# Designing a nanobody against a cupredoxin domain

The target is a cupredoxin domain-containing protein from a Gemmatimonadota bacterium: MSRASRRFFIAVATVLTLEACGDDILAPVEGTVFVSITDNAFQPETVAVSLGGSVRWTNQGTTLHSVVQDDGLWHSELLSPTWWFDVRFDDPGTFPYHCTLHQEAGTVIVQ

The starting nanobody, numbered sequentially along its chain, is: QVQLQESGGGLVQAGGSLRLSCAGSGRTSSINAYAWFRQAPGKEREFVSSIVLDKDLTVYRDSVKGRFTIARDNAANAVYLQMNSLKPEDTAVYYCAAVDGVLQQKYWGQGTQVTVSS

Every structure here is computed, and each statement about binding is a prediction drawn from those modelled interfaces, not a measurement.

## CDR2 and CDR3

Round 1 combines Ser50Tyr/Val59Trp/Gln104Val, and the variant is predicted to bind far worse than the starting design, our template. In the template, Ser50 hydrogen-bonds to target Ser80, Val59 rests against target Leu64 and Pro81, and Gln104 hydrogen-bonds to target Arg56. The variant cannot be placed reliably on the target. The aromatic rings may crowd CDR2, and valine cannot keep a side-chain hydrogen bond, but these effects cannot be separated.

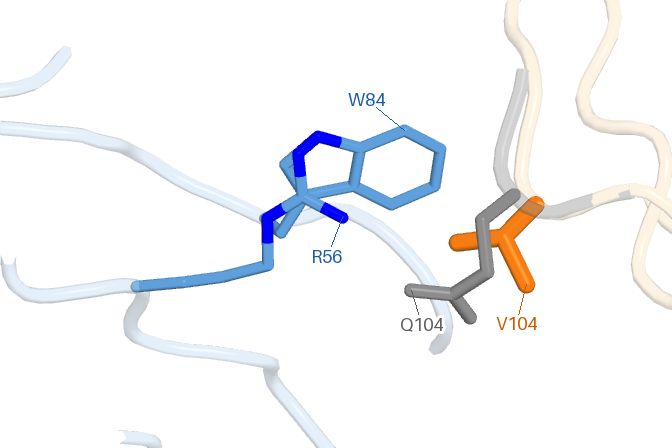
Gln104Val overlaid on the template's pose near target Arg56 and Trp84, with the old side chain gray, the new one orange and target residues blue. Only one of the repeated predictions is pictured each time, with dashes for its possible hydrogen bonds; a bond that most other predictions lack is treated as absent in the text.

Round 2 makes one CDR2 swap, Val52Ser, which is predicted to be harmful. Valine packs against target Thr82, whereas the smaller, polar serine only grazes it. Binder Lys55 gains hydrogen bonds to the backbone of target Gln60 and Gly61, but these apparently do not repay the lost packing.

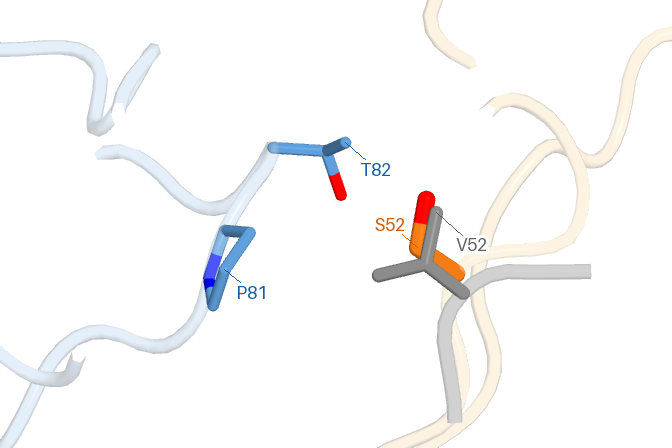
Val52Ser beside target Pro81 and Thr82.

With Ser50Gly/Gln105Met/Lys106Arg, the round 3 variant is predicted to bind much worse. Glycine removes the hydroxyl that bonds to target Ser80. In CDR3, Gln105 only brushes target Trp84, while Lys106 lies against target Trp83 and Trp84 and hydrogen-bonds to the latter's backbone. No dependable pose emerges, so the fate of these contacts is unknown.

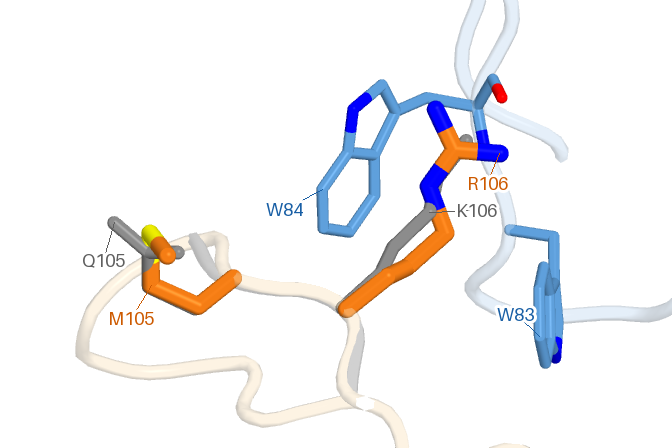
Lys106Arg and Gln105Met overlaid on the template's pose, with target Trp83 and Trp84.

Round 4, Ser50Gly/Ala97Asp/Gln104Met, is predicted to be very harmful. The template's Ala97 packs on target Trp83, and a charge against that ring could be costly. The swaps also remove the polar groups that bond to target Ser80 and Arg56. With no trustworthy pose, any of them could be responsible.

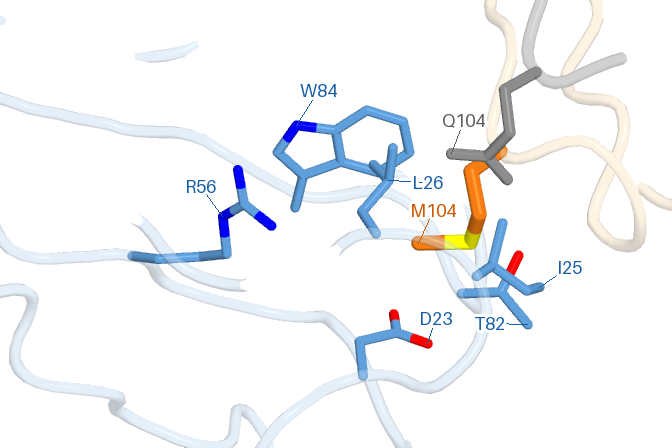
Gln104Met with nearby target residues, including Arg56, Thr82 and Trp84.

## Around target Thr82, Trp83 and Arg56

In round 5, the CDR1 swap Ala33Ser is predicted to be helpful. Alanine hardly reaches target Thr82 and Trp83, but serine hydrogen-bonds to both, and neighbouring binder Asn32 now packs on Thr82. A hydroxyl seems to suit this spot because it adds polar contacts with little extra bulk. This variant becomes the template.

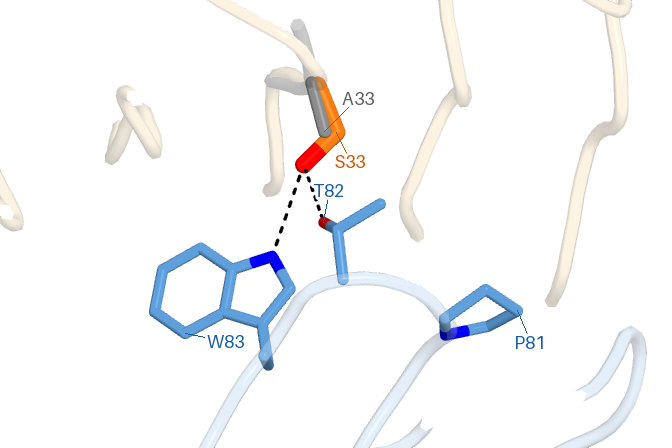
Ala33Ser beside target Pro81, Thr82 and Trp83.

Round 6 brings Gln104Glu, and the variant is predicted to bind about as well as the template. Glutamine hydrogen-bonds to target Arg56 and leans on target Trp84. Glutamate forms a salt bridge with Arg56 but gives up that packing, so the gain and loss may cancel. The template keeps glutamine.

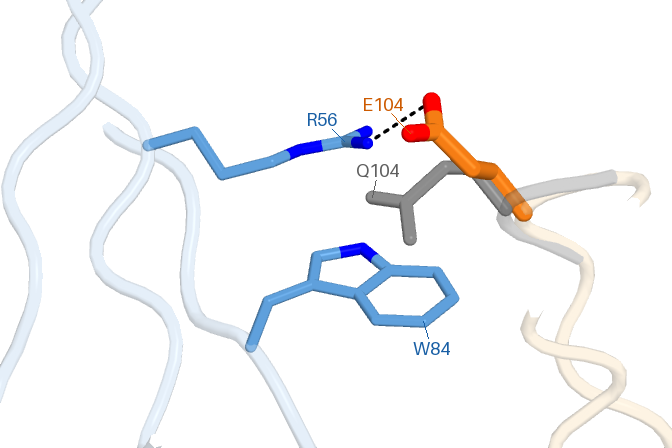
Gln104Glu with target Arg56 and Trp84.

## The binder's face over target residues 80 to 83

Ser50Gln, in round 7, is predicted to be very harmful on its own. Serine's short side chain bonds to target Ser80, and with glutamine the binder finds no convincing pose. Since glutamine can also form hydrogen bonds, the likely problem is its length in a confined space.

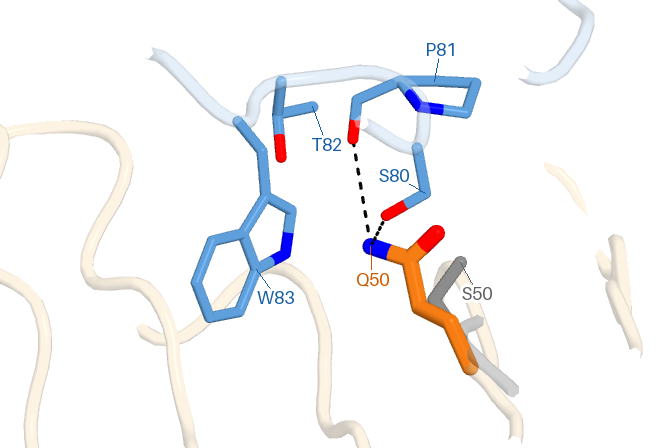
Ser50Gln next to target Ser80, Pro81, Thr82 and Trp83.

The round 8 variant, Ala35Met/Ser50Gly/Val52Phe, is predicted to bind far worse. Met35 packs on target Trp83 as alanine does, but Gly50 loses the bond to target Ser80. Phe52 contacts target Ser80 and Pro81, where valine covers Pro81 and Thr82.

Elsewhere, binder Lys55 gains a bond to the backbone of target Gln60. However, binder Asn32 leaves target Thr82, Ser33 loses its bond to target Trp83, and Phe37 leaves target Glu77. Such scattered losses suggest a shift in the whole fit.

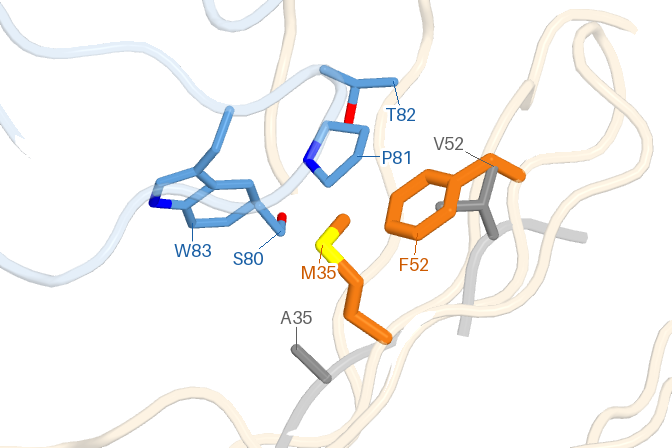
Val52Phe and Ala35Met against target residues Ser80 to Trp83.

For round 9, Asn32Gln/Ser33Arg/Leu57Val is predicted to be strongly harmful. In the template, Asn32 packs on target Thr82, Ser33 bonds to target Thr82 and Trp83, and Leu57 covers target Thr62 and Pro81. Arginine may be too large for serine's place, and valine too short for leucine's, but the variant has no reliable pose to show either.

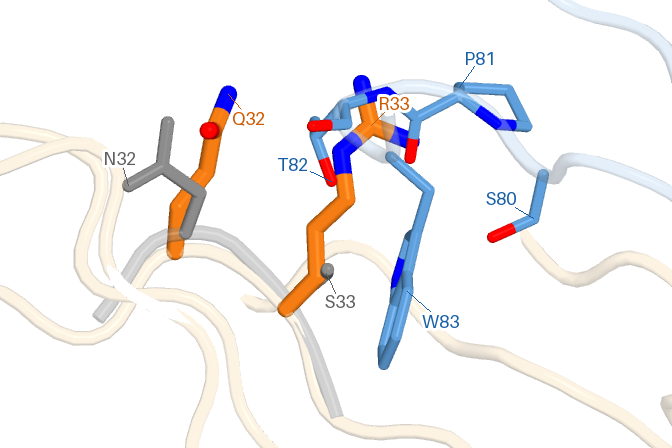
Ser33Arg and Asn32Gln overlaid on the template's pose, near target residues Ser80 to Trp83.

Round 10 changes only CDR2, with Leu57Pro, and the result is predicted to bind much worse. Leucine's packing on target Thr62 and Pro81 disappears, and proline makes no lasting contact in its place. Proline has less reach and constrains the backbone, and both properties may contribute.

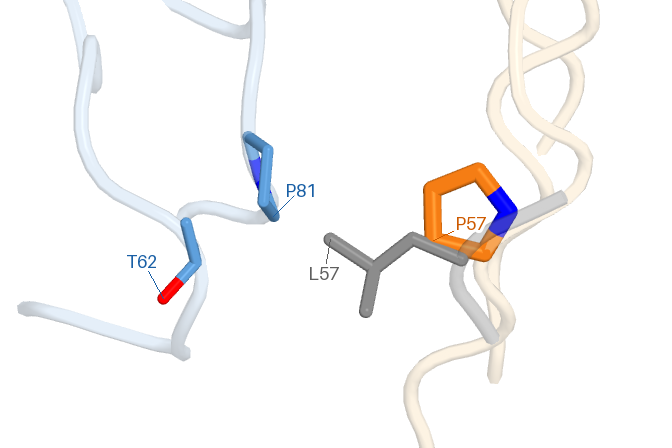
Leu57Pro with target Thr62 and Pro81.

Ser33Gly/Ala97Gly/Ala98Leu, in round 11, is predicted to be harmless, with no gain. Gly33 loses the hydrogen bonds to target Thr82 and Trp83, and Gly97 retreats to a marginal contact with Trp83. Position 98 only skims that ring as either alanine or leucine, and binder Gln104 stops packing on target Trp84. The contacts do not explain why these losses are tolerated. The template stays.

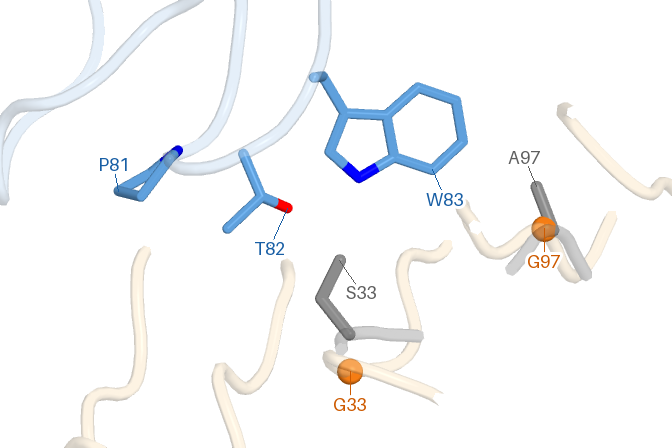
Ser33Gly and Ala97Gly near target Pro81, Thr82 and Trp83.

## The loops around target Trp84

Round 12 joins Ala35Ile/Gly101Leu/Gln104Glu, and this variant is predicted to bind better. Ile35 keeps alanine's contact with target Trp83 using a larger hydrophobic side chain. Gly101 has no consistent partner, whereas Leu101 packs on target Thr82 and Trp84. Glu104 again trades its Trp84 packing and hydrogen bond for a salt bridge with target Arg56.

Binder Ser33 now packs on target Thr82 in place of Asn32, but loses its bond to target Trp83, and binder Ser50 loses its bond to target Ser80. Because Gln104Glu alone is neutral, the added hydrophobic packing is a plausible source of the gain, though neither Ile35 nor Leu101 is tested alone. All three swaps enter the template.

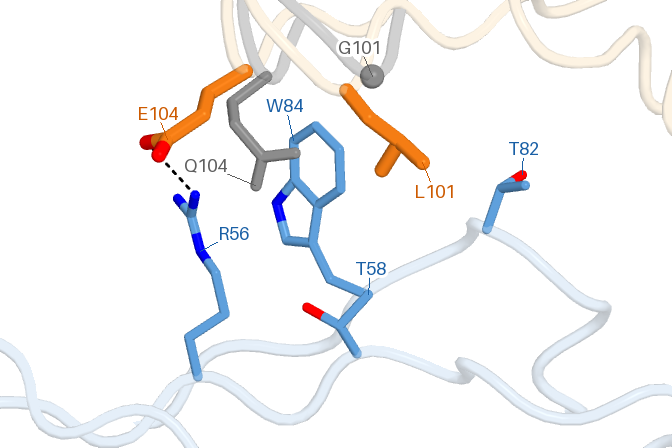
Gln104Glu and Gly101Leu with target Arg56, Thr58, Thr82 and Trp84.

In round 13, Lys106Ile is predicted to be very harmful. Lysine lays its long chain against target Trp83 and Trp84 and hydrogen-bonds to the Trp84 backbone. Isoleucine, which is shorter, branched and without a side-chain donor, yields no dependable pose. Hydrophobicity alone seems insufficient here.

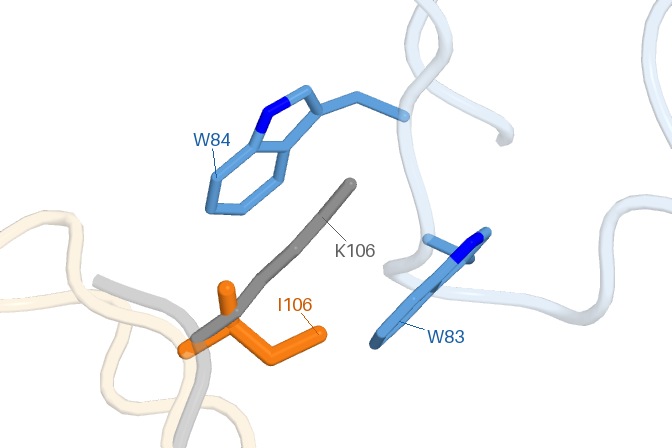
Lys106Ile overlaid on the template's pose, beside target Trp83 and Trp84.

At the same position, round 14's Lys106Arg is predicted to be harmless. Arginine preserves both the packing on the target's tryptophans and the backbone hydrogen bond, suggesting that the site needs a long chain with a positive, hydrogen-donating tip. It also makes this swap an unlikely sole cause of the round 3 result. With nothing gained, lysine stays.

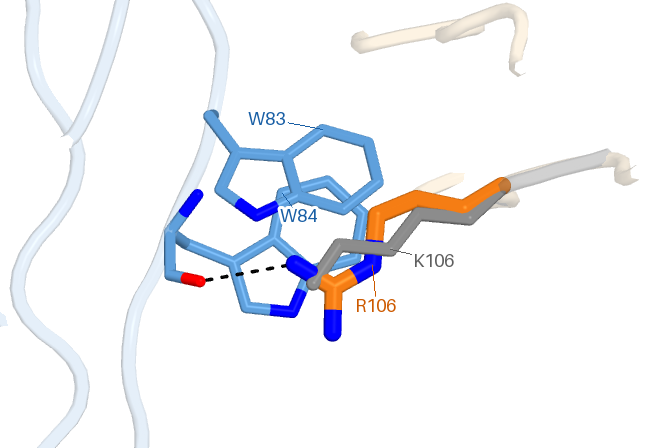
Lys106Arg with target Trp83 and Trp84, the old binder overlaid on the new pose.

The round 15 variant carries Asn32Gly and is predicted to bind about equally well. Asn32 only grazes target Thr82 in this template, so glycine has little to lose directly. Binder Leu101 also leaves target Trp84, and Glu104 loses its salt bridge to target Arg56, which suggests neither contact is essential. The swap is not kept.

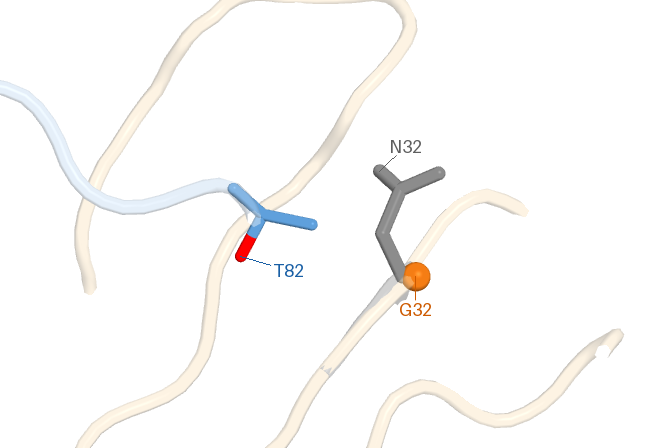
Asn32Gly near target Thr82.

Round 16, Asp56Gly/Glu104Gln/Gln105Glu, is predicted to be harmless. Binder position 56 has no stable target contact before or after, and position 105 stays at the fringe of target Trp84. Gln104 replaces the salt bridge to target Arg56 with a hydrogen bond, echoing the equivalence seen in round 6. The template is unchanged.

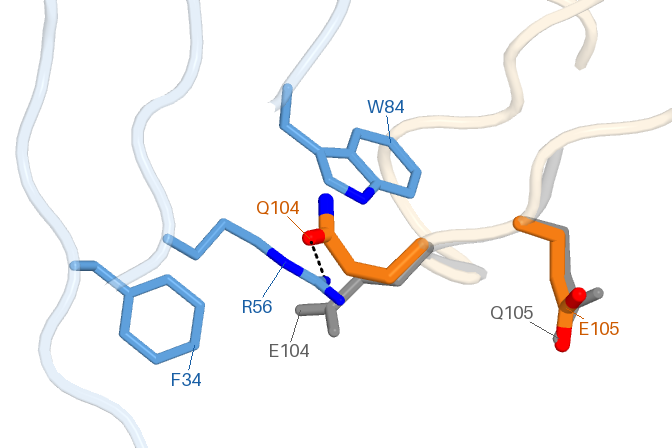
Glu104Gln and Gln105Glu with target Phe34, Arg56 and Trp84.

## The whole interface

The best design is the round 12 template, carrying Ala33Ser/Ala35Ile/Gly101Leu/Gln104Glu. It has a confidently modelled interface and is predicted to bind far better than the start.

Its sequence is: QVQLQESGGGLVQAGGSLRLSCAGSGRTSSINSYIWFRQAPGKEREFVSSIVLDKDLTVYRDSVKGRFTIARDNAANAVYLQMNSLKPEDTAVYYCAAVDLVLEQKYWGQGTQVTVSS

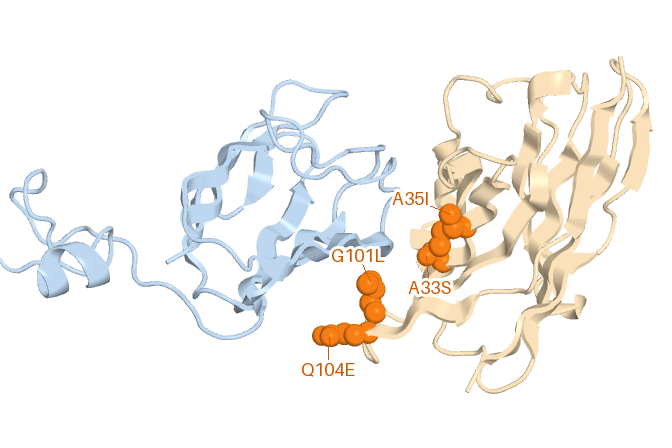
The final complex, with the target pale blue, the binder pale orange and the side chains that differ from the start as orange spheres.

The predictions favor a binder that encloses the target's stretch from Ser80 to Trp84. Target Trp83 is the centre, surrounded by binder Ile35, Phe37, Ala97, Val99, Lys106 and Trp108. Position 106 appears to need lysine or arginine, combining packing with a bond to the target's backbone. Near target Thr82, the models favor a small hydroxyl at binder position 33, valine at 52 and, as part of a combined swap, leucine at 101.

Binder Leu57, Val59 and Phe47 give hydrophobic cover to the target's loop residues Thr62, Leu64, Leu78, Ser80 and Pro81. Among the polar contacts, glutamine or glutamate at 104 serves target Arg56 equally well. Framework Glu44 and Arg45 pair with target His75 and Glu77, although no round tests them.

The predictions argue against serine at 52, proline at 57 and isoleucine at 106. Binder position 50 is best left as serine, since every variant that replaces it is predicted to bind far worse. Its hydrogen bond is absent from the best design, so a close fit may matter more there than the bond itself.